How does a binder grip a surface where greasy side chains sit among acidic ones? That is the problem posed by this site on a barstar domain-containing protein from Nocardioides. Its helices and a neighbouring loop offer leucines, valines and a phenylalanine to cover, but the aspartates and glutamates beside them need water or a polar partner.

The target: MSGLAPLLARRHPAGVYRWEAAYDVDQVASVVHAAHWSFHHVDGVAAATKRELLAALGVALEFPATYGQNLDALADLLDDLAGPTLLLWDEWGLLAREDERTFATLLQIFSERADDAVRPPFAVLLRGAGPEVVGLGLLD

The starting binder, a nanobody: EVKLVESGGGLVQPGGSLRLSCAASGSSLGFWNAGWYRQTPGKQRDLVADITALGTLNYGDSVKGRFTISRDNTKNTVYLQMNSLKPEDTAVYYCYGLNWRGVRYWGQGTQVTVSS

In silico complex, binder last:
Amino acid sequence: MSGLAPLLARRHPAGVYRWEAAYDVDQVASVVHAAHWSFHHVDGVAAATKRELLAALGVALEFPATYGQNLDALADLLDDLAGPTLLLWDEWGLLAREDERTFATLLQIFSERADDAVRPPFAVLLRGAGPEVVGLGLLD
Amino acid sequence: EVKLVESGGGLVQPGGSLRLSCAASGSSLGFWNAGWYRQTPGKQRDLVADITALGTLNYGDSVKGRFTISRDNTKNTVYLQMNSLKPEDTAVYYCYGLNWRGVRYWGQGTQVTVSS
């Protein structure tokens, strides 16, 4: 996808975006690492509840063992990411449809972190089918 | 540190239009619950319109069909397009935002006066 290269080159703003590219996760990881970004993946099939997603985020983002697996702790630990970070969330629509409140809160947390210009770039790509969300743009 | 600043109020004739803007600083309003309340002297603030984090639009009964709320995340701004204005729409209009921690922020208010 042409949208990924400009993002990793910092020619496109970091943020939370829908992404429709069909690359294997390993292919995405290779491209992201070549750009000197950290890459992390959440498989939404295994993370369709609040508890499952918060646990999966902790594993994926390599949070310390003291991570309390709650939304406040997630927000705090995202501030501590050491470098440019890309999170790919496949099948995001499962949580989004089953727990809209948690999904909305996650969008706010991710967007606030991504908009923090004094910290390293942070981007989240939402891939797979999901509900329509006003303000959620497509990375193309 | 979050600030909301309204603009676009003023005096308008019945049947006229105004567009209110609410510019945010100190945080992104992207995916916040955000919107507009209005208040006439001696009354509580009434919901005019809001947009939820996922984009659901809610309108007060008296403005439905005449007012449109929208959000432009590139400008960190929420808008209220007010058409077919009536004298009973005269009020101070307040922008609000509600973050995921449940903290509600208010702007300073902008006066809208609909009078012939």

All structures here are model-generated, and every effect on binding is predicted from them rather than measured. Numbering runs sequentially along each chain, not by an antibody scheme.

In the binder's CDR1, S28 and W32 hydrogen-bond to target D115 and E112 respectively, while F31 lies between helix and loop. CDR2 contributes L54, and CDR3 brings W100 and R101. Each trial is built on and compared with the reference, the best design so far.

## Trial 1: F31I, I51M, L54W

Carrying F31I, I51M and L54W, the modelled complex appears far less stable than the reference. F31 originally rests against target L107, Q108, S111, V133, G135 and L136, and L54 against target E100, F103, A104 and V133, while I51 only grazes target V134. The variant has no reliable pose, so a lost ring at 31 and crowding at 54 are only plausible causes.

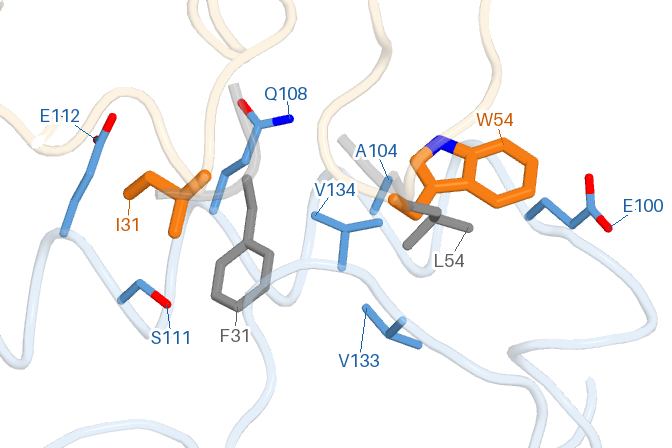
L54W and F31I near target A104, Q108 and V133, with old side chains gray, new ones orange and target residues blue. Each close-up shows one of several predicted models, with close polar atoms joined by dashes; the discussion ignores those that don't recur across predictions.

## Trial 2: S28L, L54A

The S28L/L54A mutant is predicted to bind far less avidly than the reference. Its placement is uncertain, but leucine cannot make serine's side-chain hydrogen bond to target D115, and alanine probably leaves much of L54's hydrophobic patch uncovered.

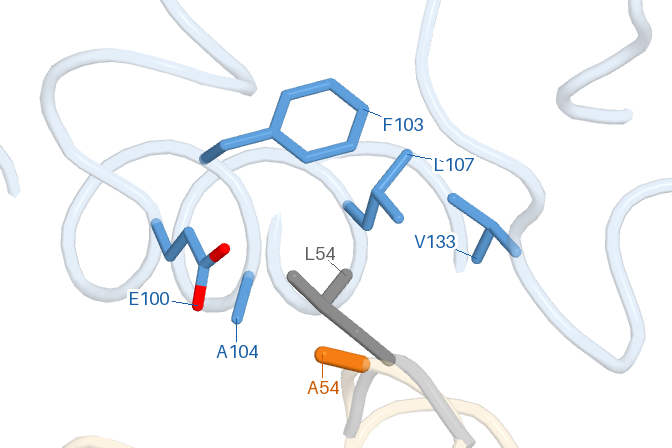
L54A laid onto the reference pose, beside target F103, A104 and V133.

## Trial 3: S27D, L54H, G55W

What S27D, L54H and G55W do to predicted binding is reduce it sharply. S27 and G55 only brush target E112 and V134 respectively. No dependable pose emerges: the trouble could be a polar histidine replacing leucine, a new acid near target E112, or tryptophan's bulk.

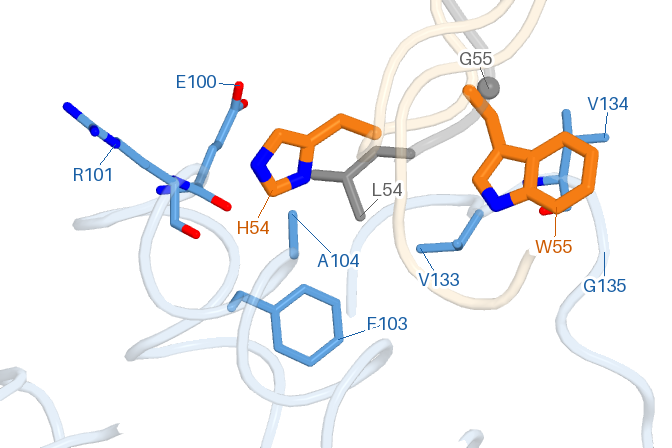
L54H and G55W laid onto the reference pose, near target F103, V133 and V134.

## Trial 4: F31L, L98I, W100F

With F31L, L98I and W100F, the computed complex looks much less stable than the reference. W100 spans target L71, D72, A75, T105, Q108 and I109, whereas L98 hardly reaches target Q108. All three replacements are hydrophobic, yet the variant finds no clear pose, suggesting that size and shape matter too.

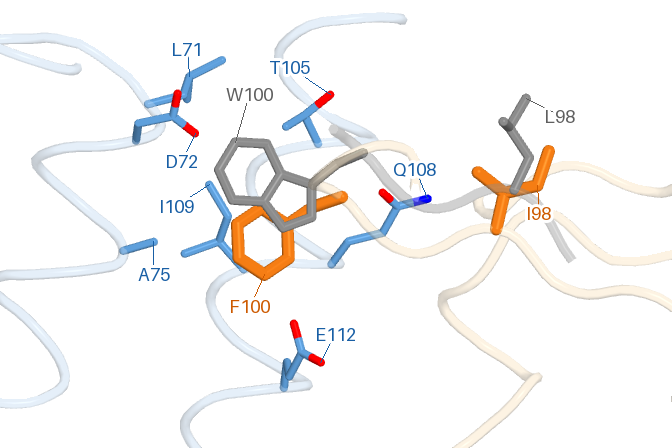
W100F and L98I with target L71, Q108 and I109.

## Trial 5: L98H, W100Y, R101M

The L98H/W100Y/R101M mutant is expected to bind far more weakly than the reference. Tyrosine offers a smaller ring system than tryptophan, and methionine cannot keep binder R101's salt bridge to target D72. Either could matter, but there is no trustworthy pose to inspect.

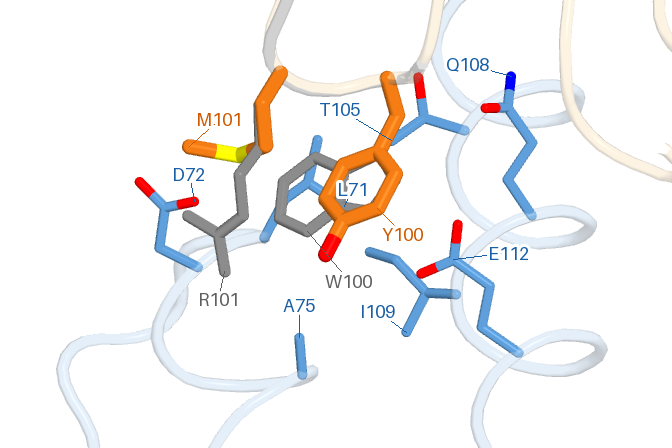
W100Y and R101M laid onto the reference pose, by target D72, A75 and I109.

## Trial 6: S27Y, I51T, W100T

The predicted effect of S27Y, I51T and W100T is a large loss of binding. The geometry is unresolved. Since S27 and I51 are marginal contacts, the likeliest culprit is little threonine standing in for a broad indole ring.

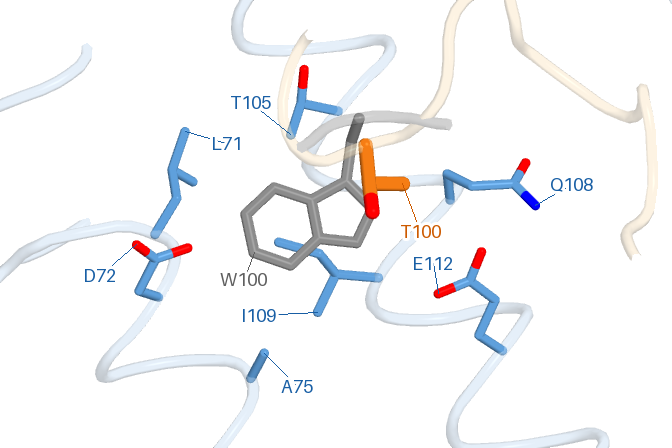
W100T among target L71, T105, Q108 and I109.

## Trial 7: F31P, R101L

Carrying F31P and R101L, the modelled complex appears far less stable than the reference. Proline removes the aromatic ring and may distort a backbone that hydrogen-bonds to target Q108, while leucine has no charge to offer target D72. Without a settled pose, both explanations remain inferences.

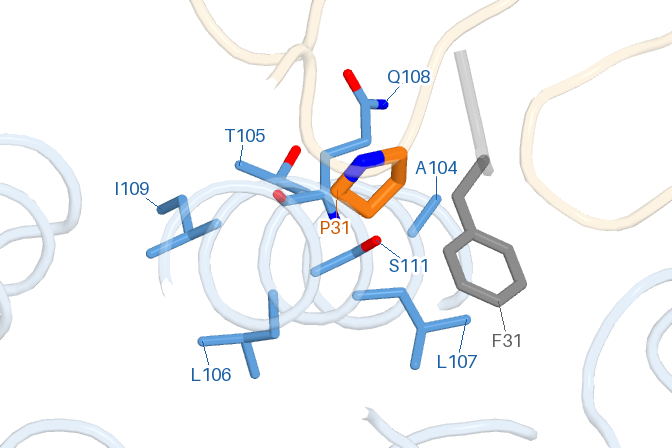
F31P laid onto the reference pose, beside target L107, Q108 and S111.

## Trial 8: A53L, W100Y, G102N

The A53L/W100Y/G102N mutant is predicted to hold the target far less tightly than the reference does. A53 skims target A104 and Q108, and G102 has no lasting contact. No convincing pose results, perhaps because the tryptophan is gone again or because leucine crowds the target helix.

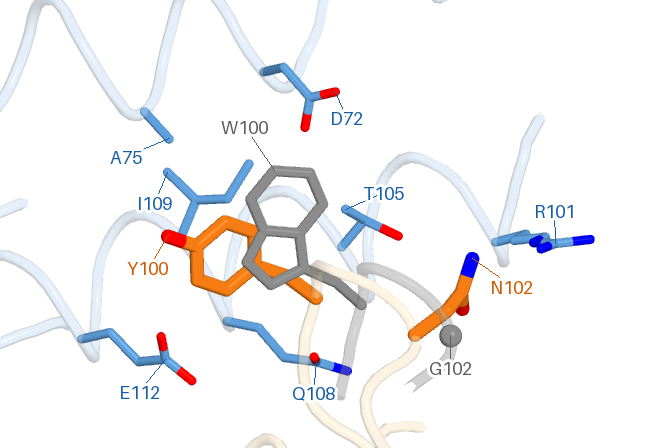
W100Y and G102N near target D72, T105 and Q108.

## Trial 9: G30A, I51L, R104D

What G30A, I51L and R104D do to predicted binding is improve it, and this becomes the reference. Like glycine before it, A30 grazes target Q108 and S111. Binder position 51 loses its faint touch on target V134, and position 104 has no steady contact before or after. A backbone hydrogen bond appears between binder L54 and target V134, so CDR2 may sit better, though no single change can take the credit.

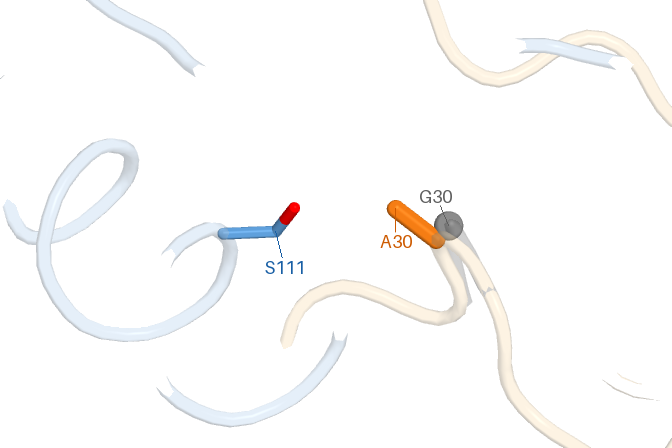
G30A beside target S111.

## Trial 10: S27N, N99D, W100R

With S27N, N99D and W100R, the computed complex looks much less stable than the reference. S27 and N99 make only glancing contacts, but W100 packs widely and hydrogen-bonds to target Q108 and, in this reference, E112. The variant cannot be placed reliably. Despite the nearby acids, arginine may be a poor substitute for a flat hydrophobic face.

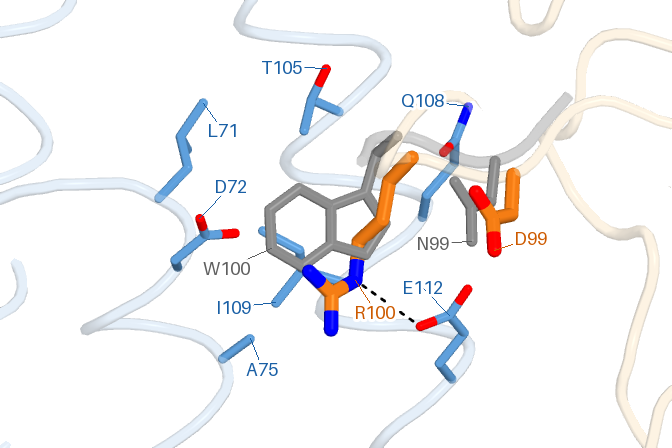
W100R and N99D with target D72, Q108 and E112.

## Trial 11: L29F, G102N

The L29F/G102N mutant is expected to bind more avidly than the reference, and replaces it. Neither position holds a steady contact, before or after. Elsewhere, binder R101 gains a salt bridge to target E112, while F31 loses its packing against target S111. The changes may act indirectly by reshaping their loops.

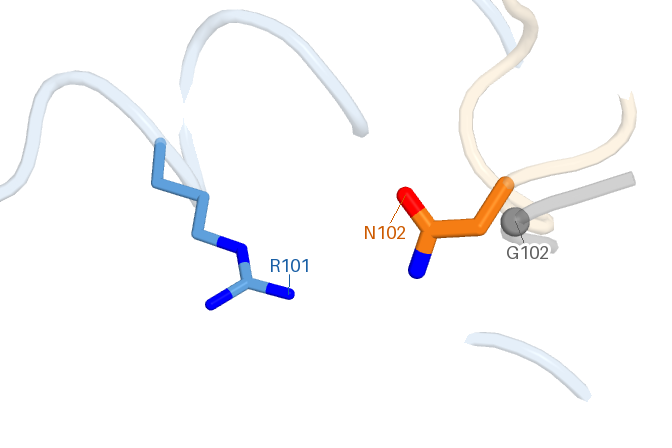
G102N near the target's R101.

## Trial 12: L54M, N99M

Together, L54M and N99M greatly reduce predicted binding. M54 keeps target F103 and V133 but lets go of E100 and A104. M99 now lies against target E112, and binder R101 loses its salt bridge to that acid, although F31 regains target S111. Looser packing at 54 and an acid deprived of its charged partner could both contribute.

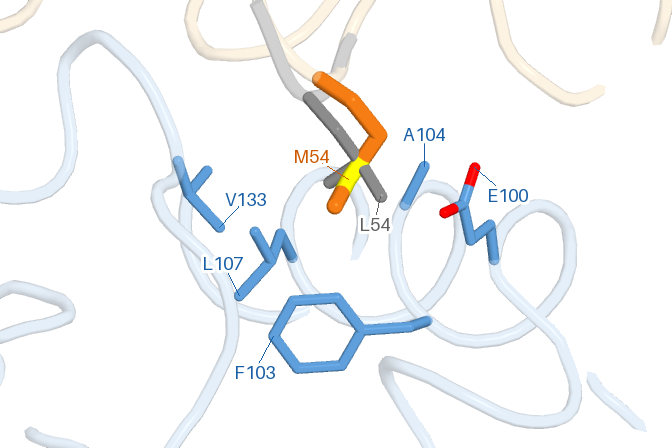
L54M with target E100, F103, A104 and V133.

## Trial 13: L51M, R101F

Carrying L51M and R101F, the modelled complex appears far less stable than the reference. Binder position 51 has no steady contact either way. The arginine's salt bridges to target D72 and E112 give way to a ring that scarcely meets D72, making lost charge pairing the likely cause.

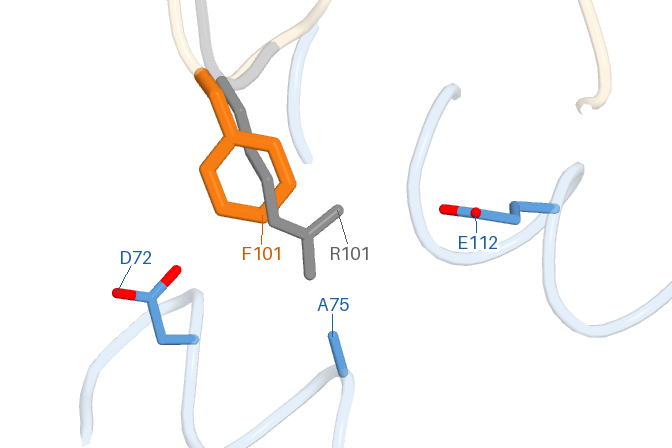
R101F beside target D72, A75 and E112.

## Trial 14: S28R, L54S

The S28R/L54S mutant is predicted to bind much less avidly than the reference. R28 trades a hydrogen bond for a salt bridge with target D115 but stops packing against E112, and binder F31 regains target S111. S54 only skims the patch that leucine covers, a loss that probably outweighs the new charge pair.

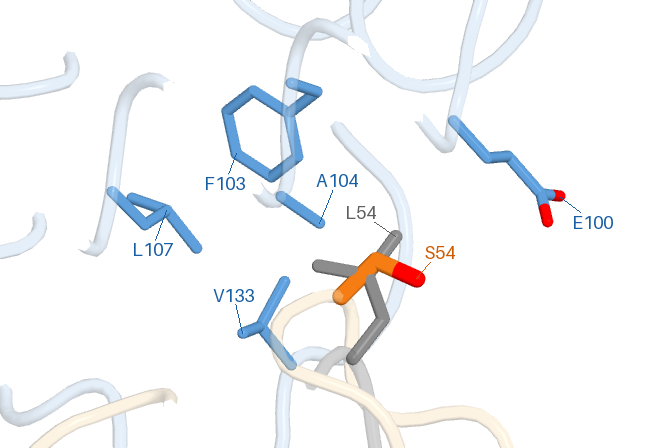
L54S facing target E100, F103, A104 and V133.

## Trial 15: G55F, L57G

What G55F and L57G do to predicted binding is improve it, so both are kept. F55 lightly touches target E100 as well as V134, and binder position 57 has no lasting contact in either form. Binder R101 actually loses its salt bridge to target D72. These contacts do not explain the gain.

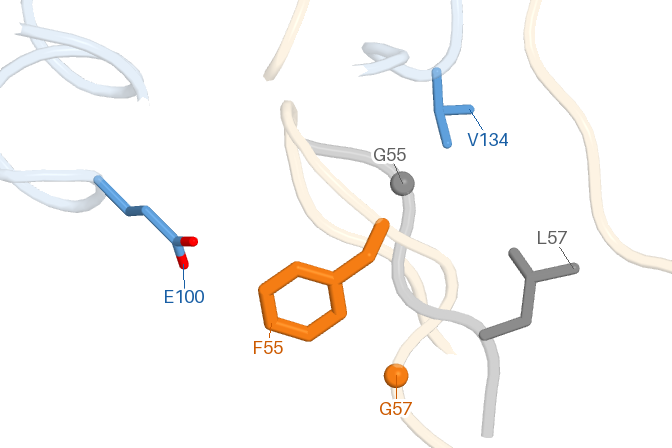
G55F and L57G near target E100 and V134.

## What this target wants

The best design carries L29F, G30A, I51L, G55F, L57G, G102N and R104D. It is predicted to bind far better than the start, with a confidently modelled interface.

Its sequence: EVKLVESGGGLVQPGGSLRLSCAASGSSFAFWNAGWYRQTPGKQRDLVADLTALFTGNYGDSVKGRFTISRDNTKNTVYLQMNSLKPEDTAVYYCYGLNWRNVDYWGQGTQVTVSS

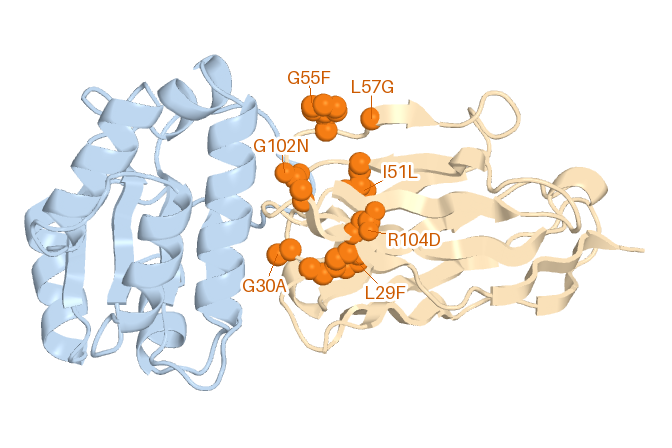
The final complex, with the target pale blue, the binder pale orange and side chains that differ from the start as orange spheres.

The target's loop is now held by binder A53, through a backbone hydrogen bond to target V134, and by the framework: R71 rests on target V134 and G135, and N73 hydrogen-bonds to the latter's backbone.

The predictions favor three hydrophobic anchors on the binder: phenylalanine at 31 between helix and loop, leucine at 54 against target F103 and V133, and tryptophan at 100 across the helices. They also favor arginine at 101 paired with a target acid, finally E112, while serine at 28 supplies a hydrogen bond to target D115.

The thing to avoid is replacing those anchors, even with similar residues, or removing the charge at 101. Every variant that does so fares far worse, although each carries other changes too. The predicted gains come from keeping that core and varying nearby positions that touch the target little or not at all.